# Fitting a minibinder to a hydrophobic methyltransferase surface

A surface rich in leucine, methionine and aromatic rings poses a problem of shape. Burying such groups is favorable, but a binder must cover them without crowding them or leaving polar atoms stranded from water. Here that surface belonged to a class I SAM-dependent methyltransferase from Bacillaceae.

Target sequence: MAKLFASFYDTLMSPLEKRWIAHVRKNIISGLEGKILEIGAGTGANYPYYSKGKVDRLVSIEPNPYMLEQAQEQAEKNGLQVEFHKGMAESLPFSDGEFDTVVATLVLCSVEEPRQVFKEMKRVCKKGGRIVLFEHVRTESKSLAALQDFLTPAWKRLCDGCHLNRDTGRYMRESGIEMTREKKYFKGIFVEYEGKA

The binder was a 79-residue miniprotein that faced the target with two helices, several strands and a C-terminal loop.

Starting design: NDLEILMMKMMMMMKKMKKVTDENGDEYVALVFGDEVIYMNLDNGDVYVGPPDDDDVADASEEDKLIFVWIVMGAPAPQ

Computed backbone of the complex, before any changes:
């Protein structure tokens, strides 16, 4: 990935994050309570939105040590106590039923084995607990999908390892998680999912 | 040169983007693609597709054009 692309990406993503994504994060994250596992916390983009009075325990798992370091700084800036784990979501180092809530935002497109990740999310979430997701998927609109296809071949080659067309809802249903809420944005390019383990 | 191709396609799209305001005062970024126009409300996430309309158009801001493109790509942060 060239430095020019990284600079271009920062210019593009910051307005979208500020304009829209941050509001979705706030709505999702501020309502979470109890013992929470966040998968793929990255640099801690959700940390400003956790309600300290509602959170008994916050655990973040992230495979990238550079991202973990930045997430730790972000937690400190927000006065948030977070237990950090380096690891992959395909094999979570936690007990069955350990968490009340498992949350993942804009991360599941990057995992290598999505079925295994959903199996692990269900395993570590208590029975009847919440699994809360915000992800991007392929749009329902034929015209918008054609536009995505126009851009995707070049974009896919530049973003090696990202699976833009994953059917996260199907994986959730196949794993035995009962879907209780689904909210679509931009004809399904971005989707919020909630389920019970 | 994949980056050069992507940047060219993005610039071509952005030159064709207009701002359209509906009868309720809701604003959309509109892009002509093929025989259709894609209308996207960047604030609430509504998308409409329809025939071309030659009324009530203005240039979209550069920021709104970039947001439109990024939403279409649906891409996470680069690795």
């Amino acid at each position: 990935m060239a430095k020019l692309f990284a600079s271009f990406y920062d210019t593009l993503m910051s307005p979208l994050e500020k304009r829209w994504i941050a509001h979705v994060r706030k709505n999702i994250i501020s309502g979470l309570e109890g013992k929470i596992l966040e998968i793929g916390a990255g640099t801690g983009a959700n940390y400003p939105y956790y309600s300290k009075g509602k959170v008994d325990r916050l655990v973040s798992i992230e495979p990238n040590p550079y991202m973990l370091e930045q997430a730790q700084e972000q937690a400190e800036k927000n006065g948030l106590q977070v237990e950090f784990h380096k690891g992959m979501a395909e094999s979570l180092p936690f007990s069955d039923g350990e968490f009340d809530t498992v949350v993942a935002t804009l991360v599941l497109c990057s995992v290598e084995e999505p079925r295994q990740v959903f199996k692990e999310m269900k395993r570590v979430c208590k029975k009847g607990g919440r699994i809360v997701l915000f992800e991007h998927v392929r749009t329902e609109s034929k015209s918008l999908a054609a536009l995505q296809d126009f851009l995707t071949p070049a974009w896919k080659r530049l973003c090696d390892g990202c699976h833009l067309n994953r059917d996260t809802g199907r994986y959730m249903r196949e794993s035995g998680i009962e879907m209780t809420r689904e909210k679509k944005y931009f004809k399904g390019i971005f989707v919020e999912y909630e389920g019970k383990a | 040169n994949d980056l050069e191709i992507l940047m060219m396609k993005m610039m071509m799209m952005m030159k064709k983007m207009k701002k359209v305001t509906d009868e309720n005062g809701d604003e959309y970024v509109a892009l002509v693609f093929g025989d259709e126009v894609i209308y996207m409300n960047l604030d609430n996430g509504d998308v409409y597709v329809g025939p071309p309309d030659d009324d009530d158009v203005a240039d979209a801001s550069e920021e709104d054009k970039l947001i439109f493109v990024w939403i279409v790509m649906g891409a996470p942060a680069p690795q």

All structures and binding effects described here were computed, not measured. At each step, a script made substitutions in the best design so far.

## Step 1: D2Q and Q79V

Binder D2, in the first helix, formed a salt bridge with target R157 and touched L158, while the binder's terminal Q79 grazed target S110. In summary, predicted binding showed no clear shift, and the starting design stayed.

Q2 still touched target R157, without the charge pairing, and V79 brushed target M67. The salt bridge seemed dispensable.

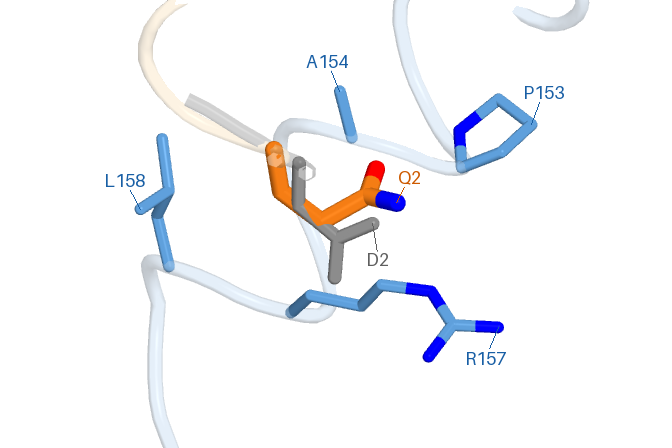
D2Q near target R157 and L158, with the old side chain gray, the new one orange and target residues blue. Only one of the repeated predictions is pictured each time, with dashes for its possible hydrogen bonds; only those that persist from model to model count as bonds in the text.

## Step 2: V72H

Binder V72, in the second helix, lay against target L147, Q148 and L151, with a backbone hydrogen bond to Q148. When binding was assessed, the variant was predicted to bind far less strongly than the starting design and was dropped.

It could not be placed reliably on the target. A larger, polar ring probably fitted poorly where valine had met leucines.

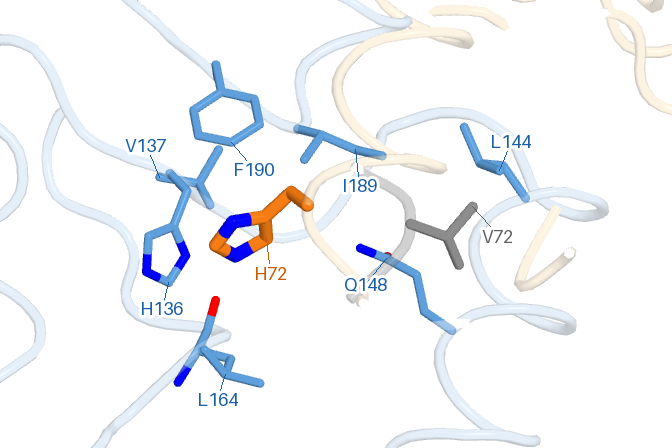
V72H laid onto the earlier design's pose, near target H136, L144 and Q148.

## Step 3: G45A and A75P

Binder G45, in the fourth strand, shared a backbone hydrogen bond with target F186. A75, in the binder's terminal loop, touched target W155. For predicted binding, the pair was favorable, and it became the best design so far.

A45 kept the hydrogen bond and added packing against target Y185 and F186. P75 met target M13, L106, H136 and F190. Added nonpolar contact and a stiffer backbone may have helped, though neither substitution was tested alone.

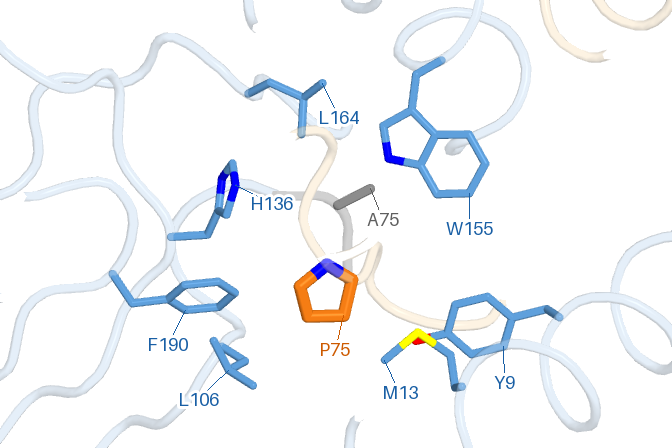
A75P among target M13, L106, H136, W155 and F190.

## Step 4: D64E and P75L

Binder D64, in the second helix, formed a salt bridge with target R19, and P75 sat among target M13, L106, H136 and F190. The computed binding outlook was strongly negative, so neither substitution was kept.

E64 only grazed target R19, and L75 touched target W155 instead of proline's partners. Either the lost charge pairing or the altered loop could have been responsible.

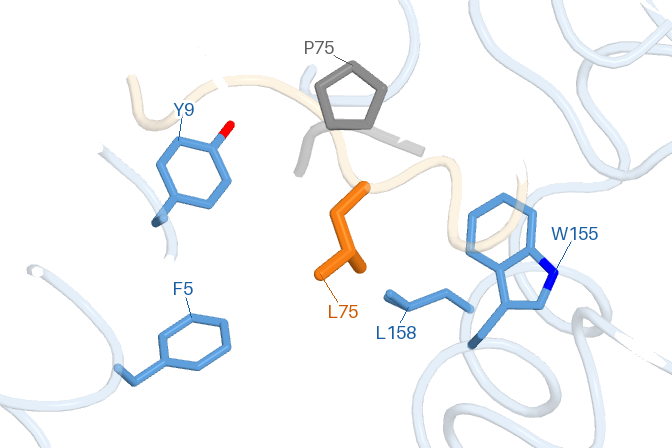
P75L near target Y9 and W155, with the old binder laid onto the new pose.

## Step 5: W70V and V72Q

In the binder's second helix, W70 touched target M13 and W155, while V72 met target L147, Q148 and L151 and bonded through its backbone to H136. Between this variant and the best design so far, the latter was predicted to bind far better, and it stayed.

No trustworthy arrangement of the complex emerged. Another polar residue at binder position 72 was a plausible cause, but the loss of tryptophan could not be separated from it.

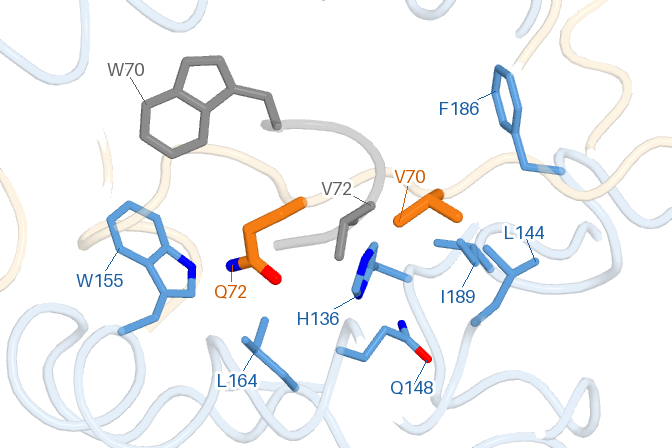
V72Q and W70V laid onto the earlier design's pose, near target H136, Q148 and W155.

## Step 6: A45W

Binder A45 rested against target Y185 and F186, sharing a backbone hydrogen bond with the latter. The direction of predicted binding was sharply downward, and alanine stayed.

The variant's position on the target was uncertain. With the two backbones so close, there was probably no room for an indole ring.

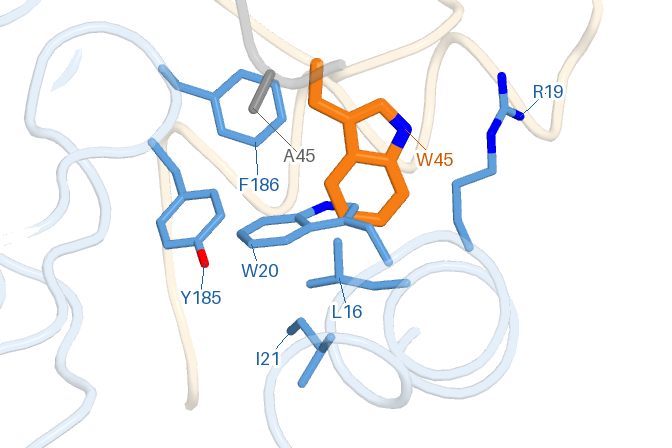
A45W laid onto the earlier design's pose, near target W20, Y185 and F186.

## Step 7: M73T

Binder M73, at the end of the second helix, contacted target L151 and W155. The variant was expected to bind less strongly than the best design so far and was set aside.

T73 touched target W155 and L164 but not L151. Binder V72 also lost target L151, and binder P75 lost target H136. A short, polar, beta-branched residue may have disturbed packing around the helix end.

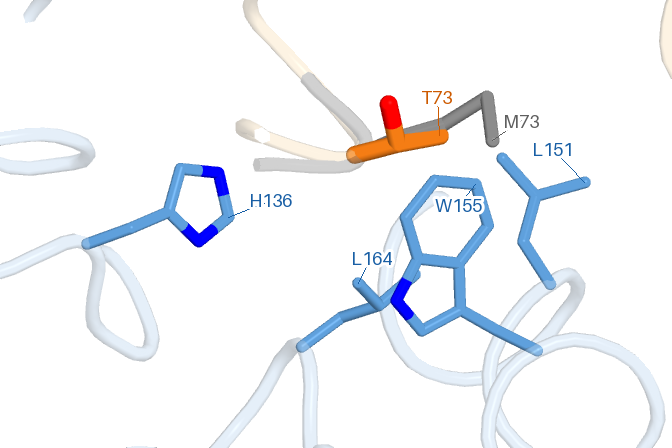
M73T near target L151, W155 and L164.

## Step 8: K9A and P75L

Binder K9, in the first helix, lay along target F150 and L151 and hydrogen-bonded to the F150 backbone. Binder P75 contacted target M13, L106, H136 and F190. The modelled effect on binding was very unfavorable, and the pair was discarded.

A9 scarcely reached target F150, and L75 only brushed target Y9. Both variants carrying P75L had now fared badly, which cast suspicion on leucine without isolating it.

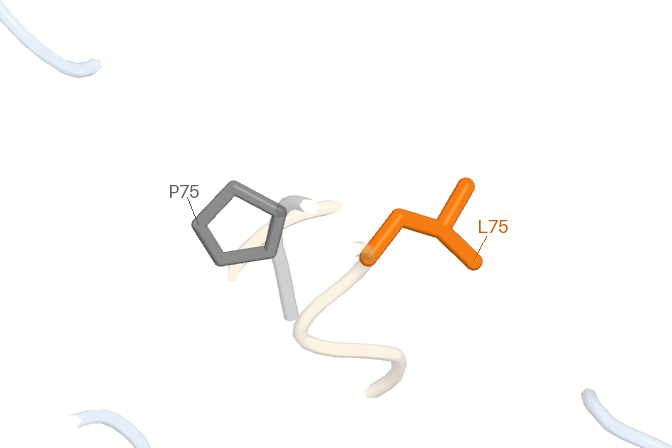
P75L with the old binder laid onto the new pose and no target residue near enough to draw.

## Step 9: M40L and W70T

Binder M40, in the third strand, touched target F186, and binder W70 touched target M13 and W155. The predicted binding outlook was roughly neutral, so nothing was carried forward.

L40 kept the contact with target F186, while T70 met target L12 and M13. A large ring at binder position 70 thus appeared unnecessary, pointing toward V72Q as the likelier problem in step 5.

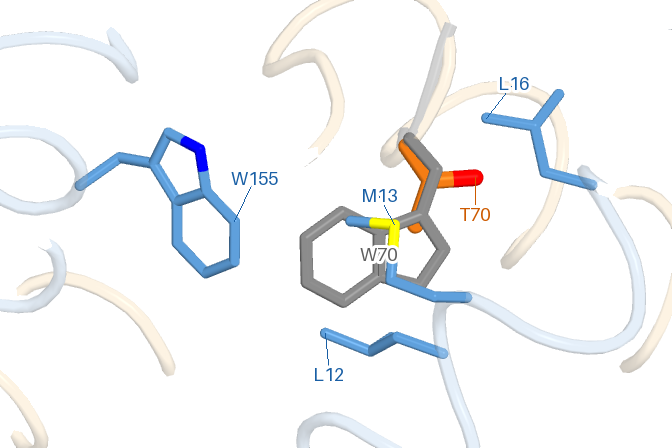
W70T near target L12, M13, L16 and W155.

## Step 10: I71V and Q79H

Binder I71, in the second helix, nestled against target F186, I189 and F190, with a backbone hydrogen bond to H136. Binder Q79 touched target D160. Of the variant and the best design so far, neither was the clearly better predicted binder, and the substitutions were left behind.

V71 preserved isoleucine's contacts, and H79 made a backbone hydrogen bond to target N64. A slightly smaller branched side chain apparently sufficed at binder position 71.

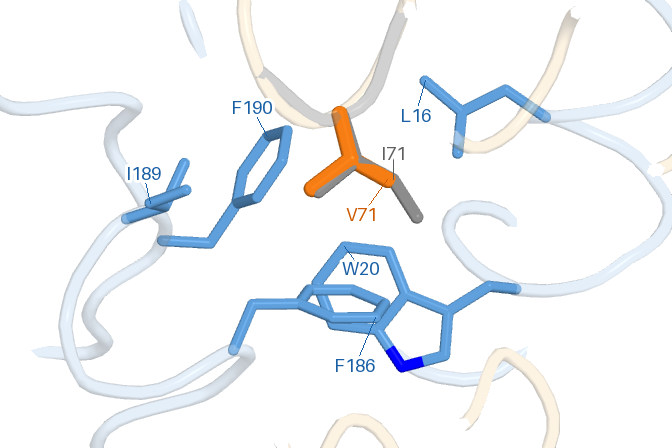
I71V beside target F186, I189 and F190.

## Step 11: A45V and L66I

Binder A45 touched target Y185 and F186 and bonded to the F186 backbone. L66, in the binder's second helix, touched target L12. In short, predicted binding moved steeply downward, and the pair was rejected.

V45 reached target W20 but lost the backbone hydrogen bond, whereas I66 still met target L12. Valine's branching may have pushed the backbones apart.

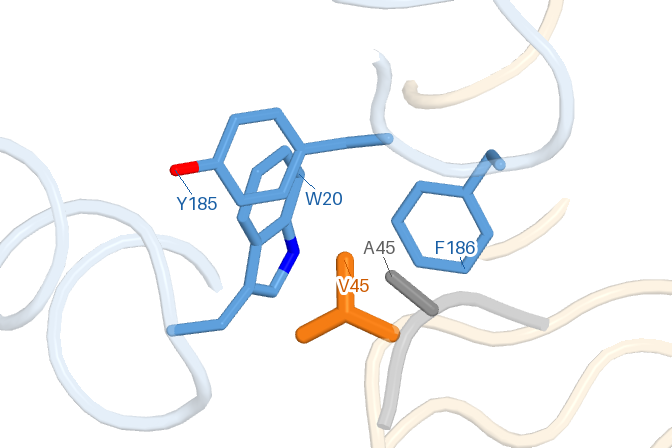
A45V beside target W20, Y185 and F186.

## Step 12: W70M and M73L

Binder W70 contacted target M13 and W155, and binder M73 contacted target L151 and W155. On assessment, the variant was predicted to bind more strongly than the best design so far, and it took that place.

M70 kept tryptophan's partners and added target L12 and L16. L73 kept methionine's and added a backbone hydrogen bond to target W155. Flexible methionine and helix-friendly leucine plausibly fitted this nonpolar surface more closely, but the credit belonged to the pair.

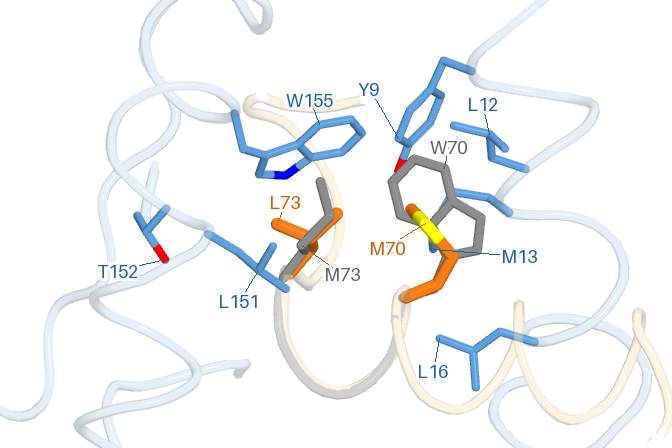
W70M and M73L among target L12, M13, L16, L151 and W155.

## Step 13: L66I

Binder L66 leaned against target L12 and was now changed alone. The substitution had no appreciable effect on predicted binding, and leucine stayed.

I66 made the same contact. Although the surrounding design had changed, this tolerance suggested that A45V had caused the loss in step 11.

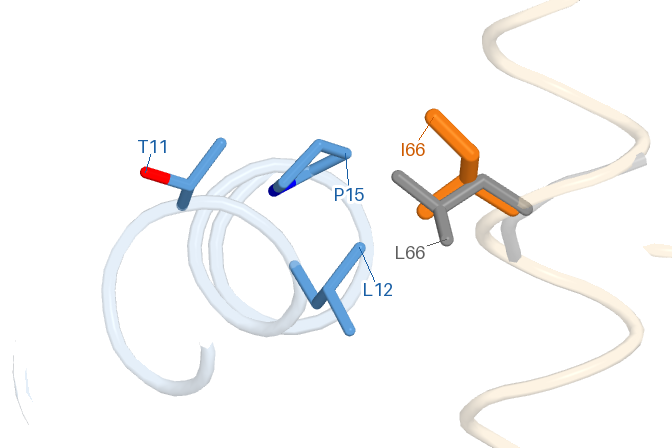
L66I near target T11, L12 and P15.

## Step 14: A45P

Binder A45 now touched target W20 as well as Y185 and F186, still bonding to the F186 backbone. The modelled binding outlook was strongly negative, and alanine was retained.

P45 kept all these interactions, so the local contacts did not explain the result. Proline may have strained the strand. Farther away, binder M70 lost target L16 and binder A77 lost target C162.

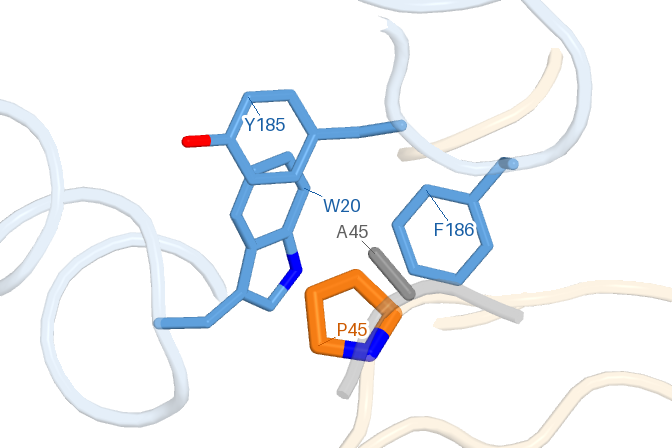
A45P beside target W20, Y185 and F186.

## Step 15: I71F

Binder I71 sat among target L16, F186, I189 and F190, its backbone bonded to H136. Of the two designs, the best so far was by far the better predicted binder, and it remained.

F71 touched the same nonpolar residues but lost the hydrogen bond. Binder M40 lost contact with target F186, and binder A45 lost both target Y185 and its bond to F186. The bulkier ring probably wedged the binder's sheet away.

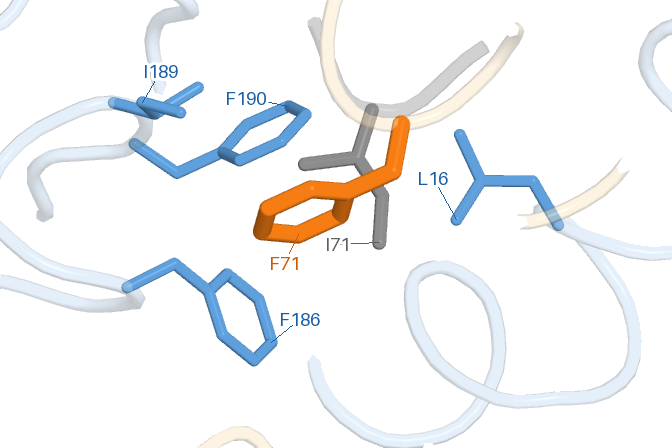
I71F among target L16, F186, I189 and F190.

## Step 16: E36N

Binder E36, in the third strand, hydrogen-bonded to target S143. Overall, predicted binding moved in neither direction, and glutamate stayed.

The shorter N36 only skimmed target S143. That hydrogen bond seemed to contribute little, perhaps because water could replace it.

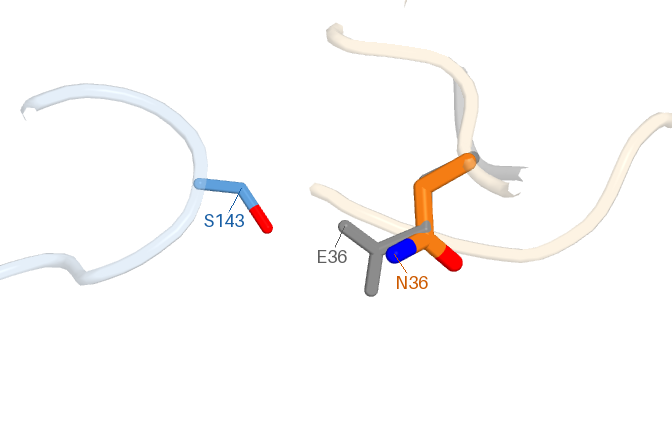
E36N near target S143.

## Step 17: A77P

Binder A77, between prolines in the terminal loop, touched target S110 and C162. The variant was computed to bind more strongly than the best design so far and was carried forward.

P77 lay against target W155, and binder P75 gained a backbone hydrogen bond to target K156. Binder L6 and M7 reached target L151 and F8, respectively, while binder D2 lost target R157 and L158. An unbroken run of prolines may have stiffened the loop in a suitable shape.

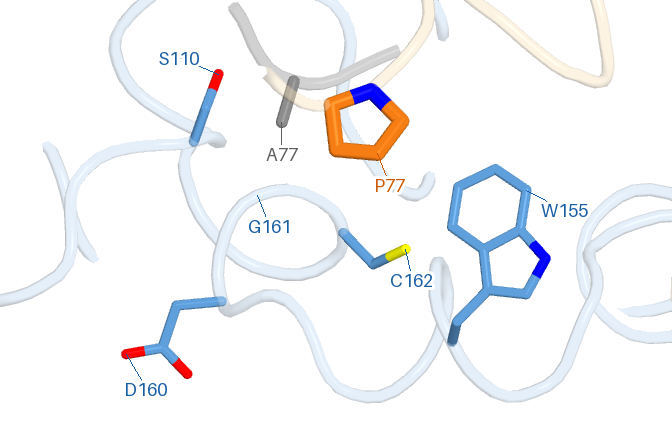
A77P near target S110, W155 and C162.

## Step 18: M40Q

Binder M40 rested against target F186. For predicted binding, glutamine was very unfavorable, and methionine stayed.

Q40 found no lasting partner on the target. Binder I71 also lost target F190, and binder P75 lost its bond to target K156. Since leucine had been tolerated in step 9, this position probably needed a nonpolar side chain.

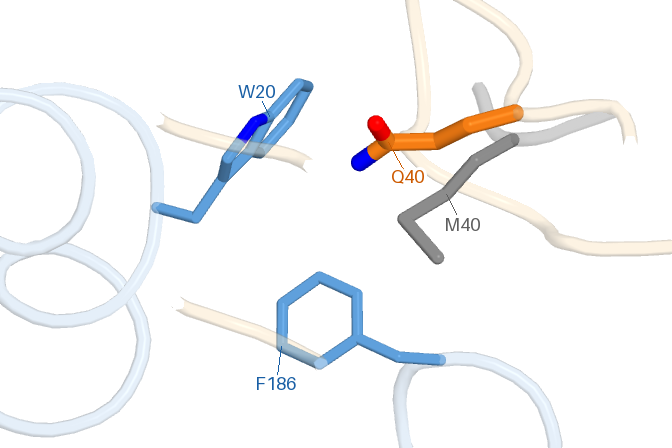
M40Q near target W20 and F186.

## The resulting design: G45A, W70M, M73L, A75P and A77P

The overall best design came from step 17 and was predicted to bind far better than the start, with a confidently modelled interface.

Final sequence: NDLEILMMKMMMMMKKMKKVTDENGDEYVALVFGDEVIYMNLDNADVYVGPPDDDDVADASEEDKLIFVMIVLGPPPPQ

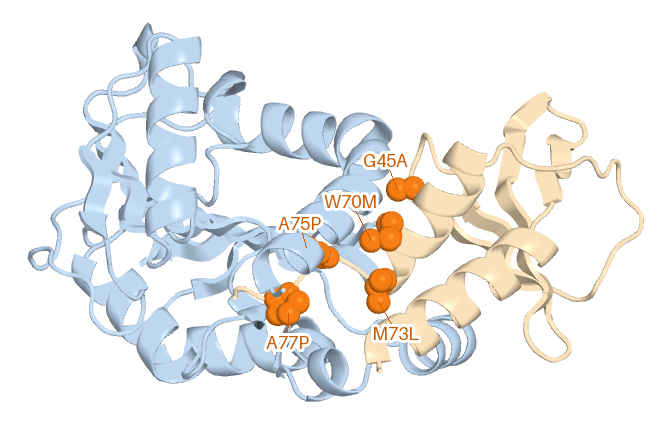
The whole final complex, with the target pale blue, the binder pale orange and side chains that differ from the start as orange spheres.

## What this target wanted from a binder

The predictions favored a second helix with closely fitting aliphatic side chains. Binder position 71 accepted isoleucine or valine against target F186, I189 and F190, and position 72 favored valine against target L147 and L151. Binder position 70 was more forgiving, with methionine doing well alongside leucine at 73.

In the binder's sheet, the models favored methionine or leucine at 40 and a very small residue at 45, whose backbone bonded to target F186. In its terminal loop, they favored proline at 77 and, on less direct evidence, at 75. Binder K9 and D64 seemed prudent to keep, although each was changed only alongside P75L. The polar contacts of binder D2 and E36 appeared to matter little.

The predictions argued against polar replacements at binder positions 40, 72 and 73, phenylalanine at 71, bulky or branched residues or proline at 45, and probably leucine at 75.